Mutating a nanobody against the Rof antiterminator

The binder covered a patch on Rof, a transcriptional antiterminator from a Flavobacteriales bacterium, made up of one face of a helix, the C-terminal strand and a little of a loop. That surface offered a mix of charged side chains, hydrophobic ones and exposed strand backbone.

Target sequence: MSDYDPIDCSLYDRYEAAATLRQLVELRLTDGTLRTGRIRDLQVRDKVEWMVLDQTPDIRLDMISEMRILM

Starting nanobody: QVQLQESGGGLVQAGGSLRLSCTASGRTFSIEPMGWFRQAPGKEREFVATVSWSGSYTDYADSVKGRFTISRDNAKNTVYLQMNSLKPEDTAVYYCAASNIVTPDPRTNYQYWGQGTQVTVSS

Here is the predicted structure of the unmutated complex.
């Protein structure tokens, strides 16, 4: 289990804006995996930051290398 | 498809001010960062400034910090670059840029570009 590295506040704010707009996104994770979903929320649980999306498991914010805004 | 249209370039004396504007059209709801780059004669295009959609994050090249200010009006789909205390070395073609990709490094990964506007600063 990796230690969590909090993302920069400015990056968090950009993800939060996308969540507010309920945008459909394609996420490239740090392991190269692609996930697509509509952002519903950002949450902090036990000092770990998560992106909550429709129809895909929650994703740690520190595991996202790129977020492409689709809609 | 996003189209970018710059305006506000021109000739100005050293120490003067100029305000650039860039208006986006098309699928503008997908644009996250907008920014400005510049290219002087004989040089590579370089980063100048960027602003996030919410305006909460801005970044500037060291060479323009304290003199240039980027801002954004989402109701008009427009980004501005206020350039104060201009120097001859600020002479360049200034390009508006935009992205639908959010990354940890906001200085890279811009997909949409304007045609550029000339800024000339005379000594």
């Amino acid at each position: 289990m990796s230690d969590y590295d909090p993302i920069d506040c400015s990056l968090y704010d950009r993800y939060e804006a996308a969540a507010t707009l309920r945008q459909l996104v394609e996420l490239r994770l740090t392991d190269g995996t692609l996930r697509t979903g509509r952002i519903r929320d950002l949450q902090v649980r036990d000092k770990v930051e998560w992106m909550v999306l429709d129809q895909t498991p929650d994703i740690r914010l520190d595991m996202i290398s790129e977020m492409r805004i689709l809609m | 498809q996003v189209q970018l249209q710059e305006s506000g370039g021109g000739l100005v004396q050293a120490g003067g001010s100029l305000r650039l504007s860039c208006t986006a059209s098309g699928r503008t709801f997908s644009i996250e960062p907008m920014g400005w780059f510049r290219q002087a004669p004989g040089k590579e295009r370089e980063f100048v400034a960027t602003v996030s959609w919410s305006g909460s994050y801005t970044d500037y090249a060291d060479s323009v910090k304290g003199r240039f200010t980027i801002s954004r009006d989402n109701a008009k789909n427009t980004v501005y670059l206020q350039m104060n205390s201009l120097k001859p070395e600020d002479t360049a073609v200034y390009y508006c840029a935009a992205s639908n990709i959010v990354t940890p490094d906001p200085r890279t990964n811009y997909q949409y570009w304007g045609q550029g506007t000339q800024v000339t600063v005379s000594s």

The structures and binding outcomes here are all computed predictions, with no affinity measurements behind them. Numbering runs sequentially along each chain and follows no antibody scheme. Each mutant was built on the incumbent, the best design up to that point, and its mutations were kept only if it ranked higher.

With N109->Y in CDR3, the binder was predicted to bind worse. N109 had only grazed target E66, and the mutant could not be placed confidently. The ring may have been too bulky, but the contacts did not establish a cause.

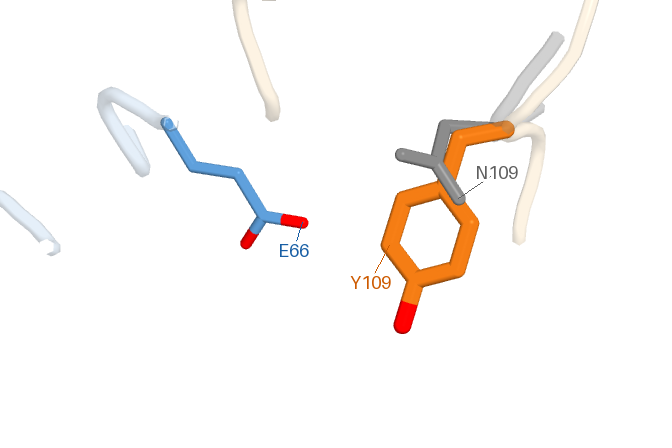
N109->Y near target E66, with the old side chain gray, the new one orange and target residues blue. Dashes in these pictures mark polar contacts in a single prediction; the discussion ignores those that don't recur across predictions.

As a result of E32->D in CDR1 together with N109->G, predicted affinity was neither gained nor lost. The shorter acid traded packing on target I69 for a salt bridge to target R14, while G109 made no lasting contact.

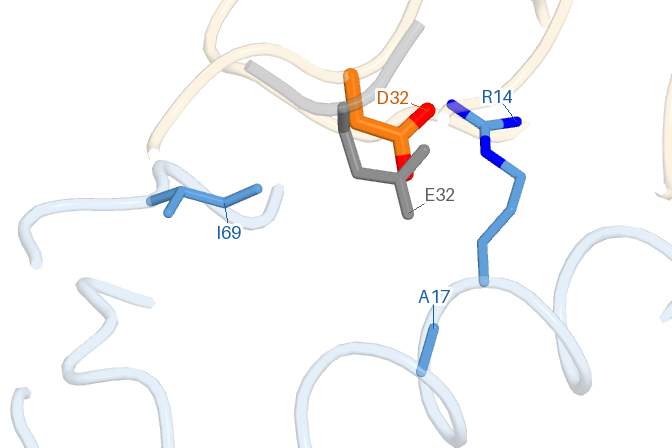
E32->D with target R14, A17 and I69.

Judged against the incumbent, the V102->A mutant's modelled hold was far looser. This CDR3 valine had packed against target R14, Y15 and M67 and hydrogen-bonded to M67, backbone to backbone. Alanine gave no reliable pose, suggesting that the branched side chain anchored the loop between helix and strand.

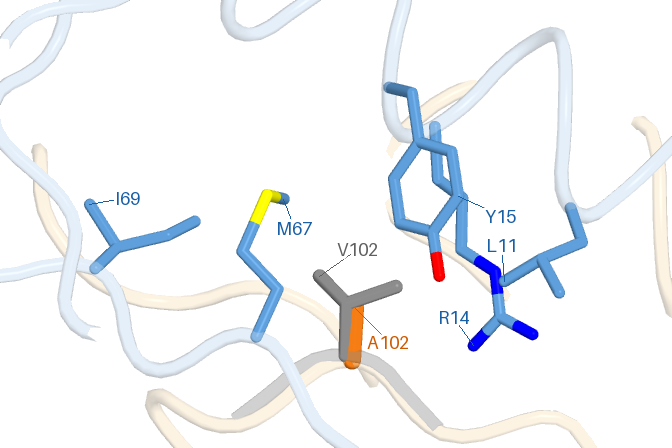
V102->A with target L11, R14, Y15, M67 and I69.

Scoring placed V102->I about level with the incumbent. Isoleucine preserved the valine's contacts and also reached target I69, so the site apparently had room for an extra carbon without rewarding it.

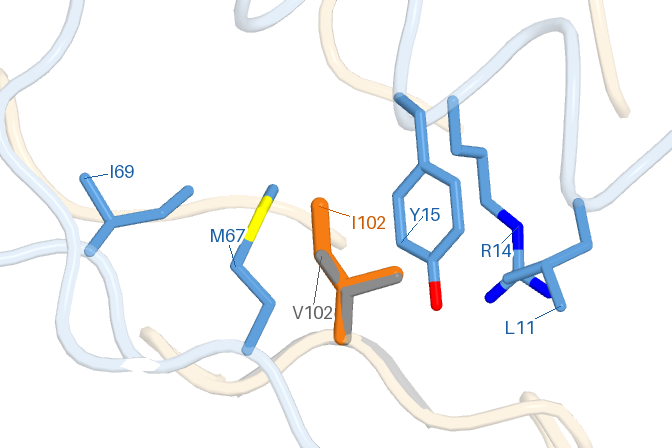
V102->I with target L11, R14, Y15, M67 and I69.

With I101->L engineered into CDR3, the binder was expected to be an essentially unchanged partner. Either isomer lay against target E66 and R68, presumably along their aliphatic stems, although binder P104 lost its packing on target L11.

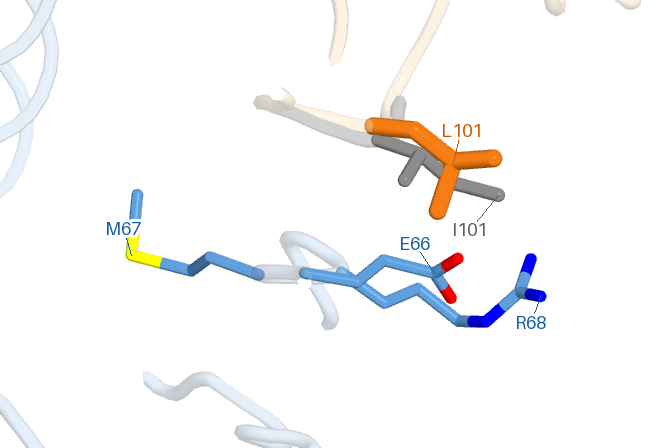
I101->L with target E66, M67 and R68.

The F29->S mutant was predicted to engage the target far more strongly, and it became the incumbent. This CDR1 position kept its backbone hydrogen bond to target Q23 but stopped packing on target M71. Losing a contact hardly explains a gain, though the ring may have constrained how the loop settled.

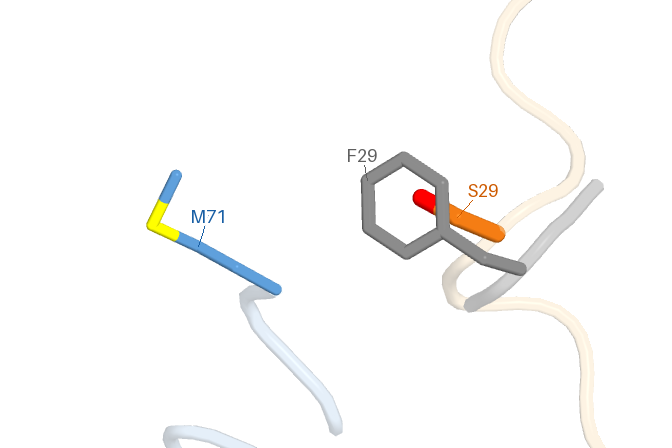
F29->S beside target M71.

When S30->I in CDR1 was combined with V102->A, computed binding was far worse. I30 added target M71 to the serine's contact with I69, and binder W53 reached target A17. However, A102 touched only target M67, and the salt bridge that binder E32 made to target R14 in the incumbent disappeared. Given its earlier effect alone, the alanine was the likely cause.

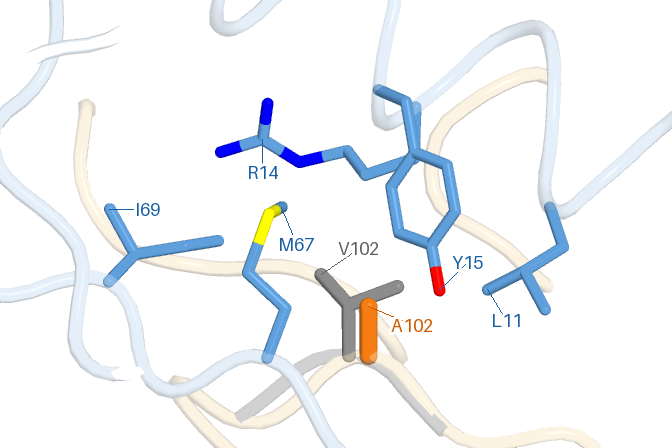
V102->A with target L11, R14, Y15, M67 and I69.

S29->A together with N100->D in CDR3 cost predicted affinity. A29 kept the backbone bond to target Q23. D100 kept its backbone pairing with target I69 and gained a salt bridge to target R68, but lost the asparagine's additional hydrogen bond to the I69 backbone. An amide can donate to a carbonyl where a carboxylate cannot, which might explain the loss, although neither mutation was tested alone.

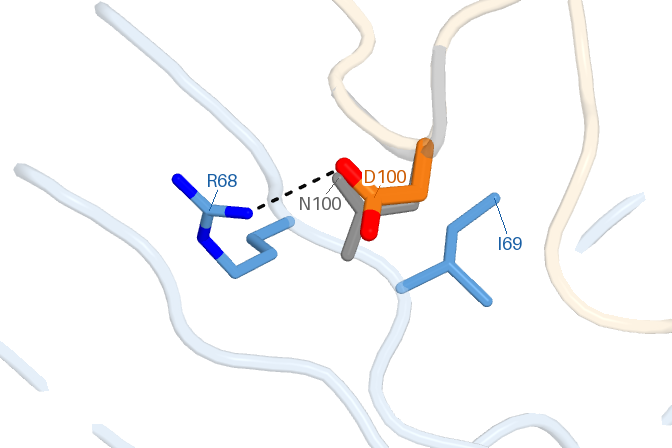
N100->D with target R68 and I69.

The modelled hold of S30->I on its own was neither firmer nor looser than the incumbent's. Isoleucine packed on target I69 as serine had, and binder R27 recovered a hydrogen bond to the target L70 backbone that the starting design had made.

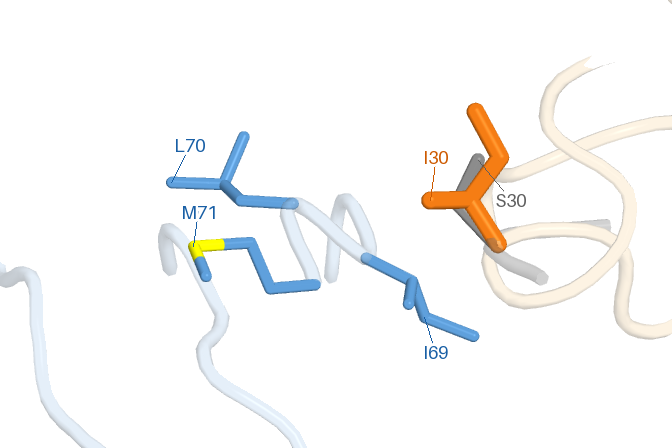
S30->I with target I69, L70 and M71.

Y57->R in CDR2 scored about level with the incumbent. Tyrosine had rested on target S10, whereas arginine spread over C9, S10 and D13 and formed a salt bridge with D13. The cost of desolvating and ordering a flexible, charged side chain may have cancelled the benefit.

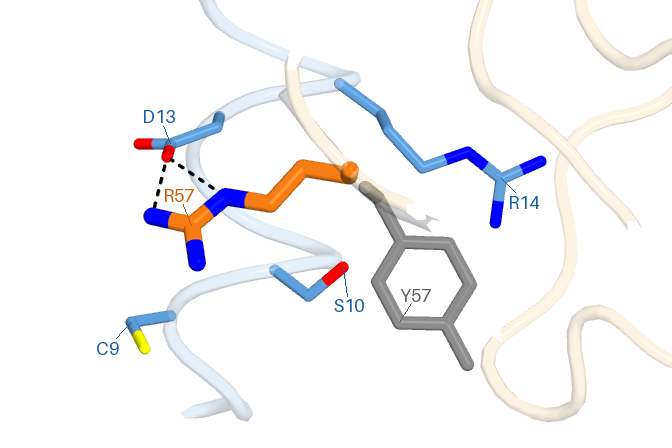
Y57->R with target C9, S10, D13 and R14.

Y57->T made the binder a tighter predicted partner and was carried forward. Threonine packed on target S10 just as tyrosine had, so the contacts left the gain unexplained. A compact, beta-branched residue may simply have suited this part of the nanobody.

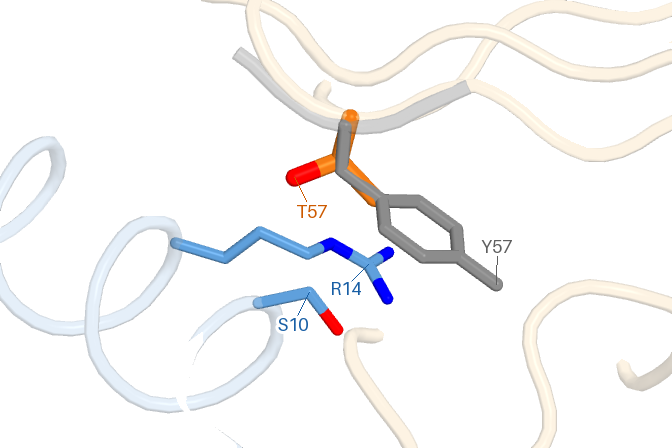
Y57->T with target S10 and R14.

The P104->R mutant in CDR3 was modelled to engage about as strongly as the incumbent. Proline's packing on target L11 gave way to hydrogen bonds with the backbone of target D62 and I64, and binder N109 bonded to target E66. Hydrophobic contact seemed to have been exchanged evenly for polar contact.

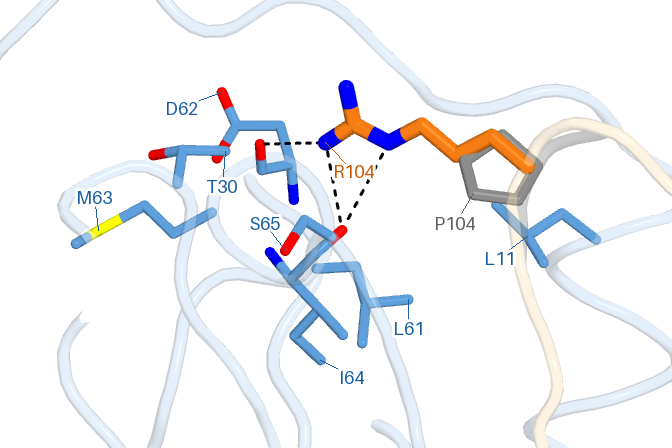
P104->R with target L11, T30 and L61 through S65.

With T57->L and the CDR3 mutation P106->Q, the binder was predicted to bind far worse. L57 still touched target S10, and Q106 packed on and hydrogen-bonded to target R14, which proline had only brushed. Binder W53 gained target A17, while binder P104 lost target L11. Removing a proline may have loosened CDR3, but the two mutations' effects could not be separated.

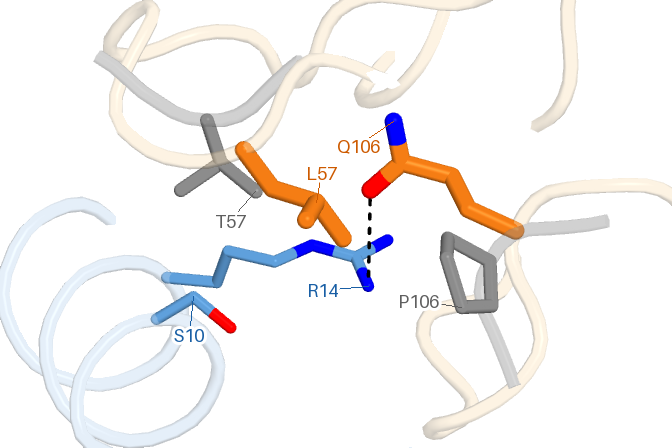
T57->L and P106->Q with target S10 and R14.

As a result of S30->I plus P33->L, both in CDR1, predicted affinity rose, and this pair joined the incumbent. I30 now lay across target I69, L70 and M71, and L33 packed on target R14, which proline had hardly reached. In CDR2, W53 picked up target A17, and S56 replaced T57 against target S10, hydrogen-bonding to its backbone. S30->I had been neutral in an earlier background, so the leucine or the combination may have mattered, but P33->L was never tried alone.

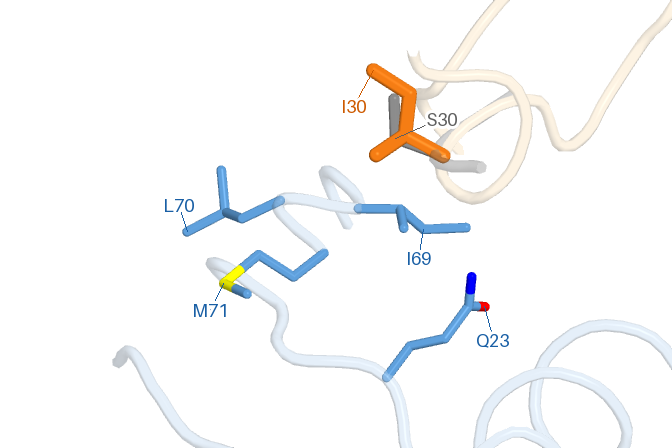
S30->I with target Q23, I69, L70 and M71.

Against this incumbent, S52->E in CDR2 had a far looser computed hold. Glutamate packed on target R14 as serine had, without forming a salt bridge. Meanwhile binder L33 lost R14, and binder W53 lost target A17 and L21. The longer, charged side chain probably pushed its neighbours off the helix.

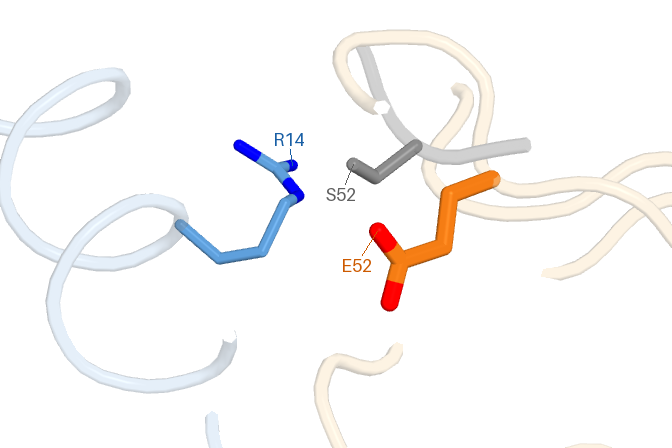
S52->E beside target R14.

Scoring put S54->K, also in CDR2, roughly level with the incumbent. Serine had skimmed target D13, R14 and A17, whereas lysine packed on A17. Binder T57 gained target R14 as binder S56 let go of target S10, which looked like a reshuffle with no net benefit.

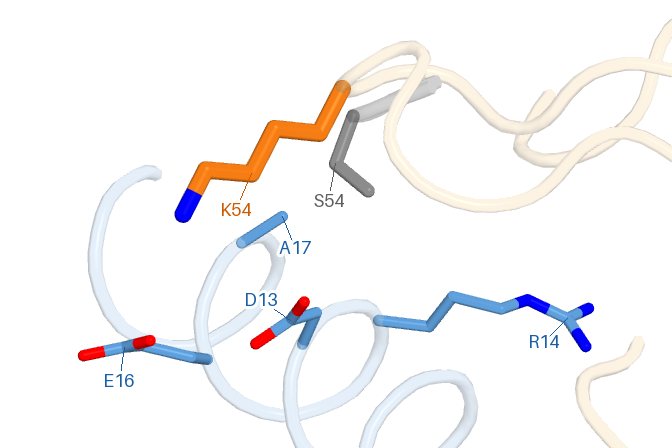
S54->K with target D13, R14, E16 and A17.

Engineering in N100->K and I101->V made the binder a far looser predicted partner. The original residues had hydrogen-bonded to target I69 and packed on target E66 and R68, while the mutant had no trustworthy pose. Lysine near R68 could have been repulsive, or valine too short, and neither was tested separately.

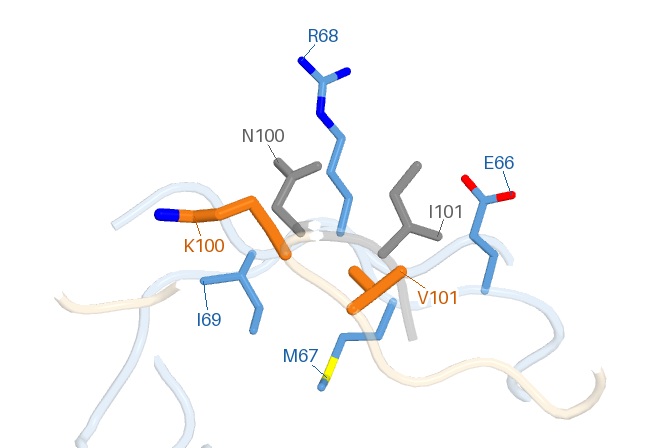
N100->K and I101->V laid onto the earlier design's pose, with target E66, M67, R68 and I69.

The R27->V mutant in CDR1 was predicted to engage less strongly than the incumbent. Valine made no persistent contact, and the arginine's hydrogen bond to the target L70 backbone was gone. The loop seemed to slide as well: binder S29 lost its bond to target Q23 and touched M71, while binder I30 left target I69 and M71 for L21 and Q23.

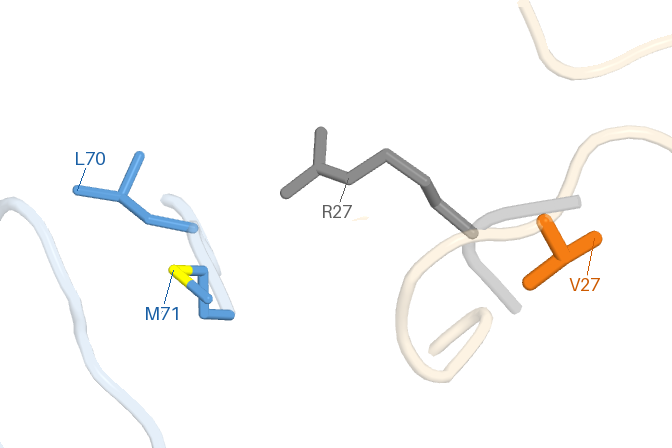
R27->V with target L70 and M71.

The best design overall carried F29->S, S30->I, P33->L and Y57->T. It ranked far above the start and had a confidently predicted interface.

Final nanobody: QVQLQESGGGLVQAGGSLRLSCTASGRTSIIELMGWFRQAPGKEREFVATVSWSGSTTDYADSVKGRFTISRDNAKNTVYLQMNSLKPEDTAVYYCAASNIVTPDPRTNYQYWGQGTQVTVSS

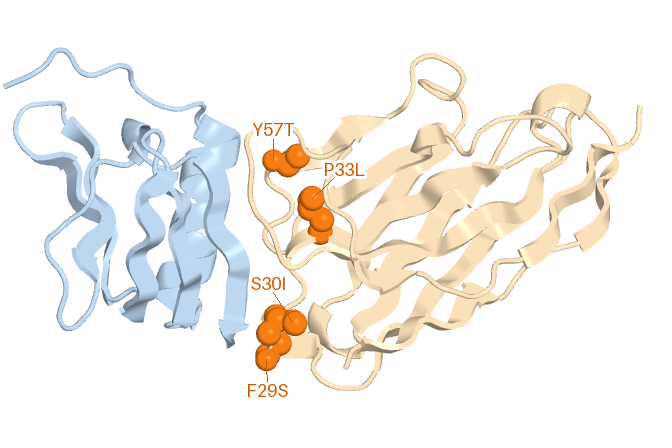
The final complex, with the target pale blue, the binder pale orange and side chains that differ from the start as orange spheres.

The predictions favored a CDR3 that paired with the target's strand backbone at M67 and I69. That went with asparagine at binder position 100, isoleucine or leucine at 101 over target E66 and R68, and valine or isoleucine at 102 against target R14, Y15 and M67. In CDR1 they favored arginine at 27 reaching the target L70 backbone, serine over phenylalanine at 29, and the hydrophobic pair I30 and L33, with an acid at 32 beside target R14. Along the helix, the preferred CDR2 had a small serine at 52, threonine at 57, and W53 lying on target A17 and L21.

The models argued against shrinking binder 102 to alanine, putting glutamate at 52, valine at 27 or tyrosine at 109. Charging position 100 and replacing P106 were also suspect, though both were tried only alongside other mutations. New salt bridges did not reliably improve predicted binding, and the better designs kept the backbone hydrogen bonds and the packing around target R14.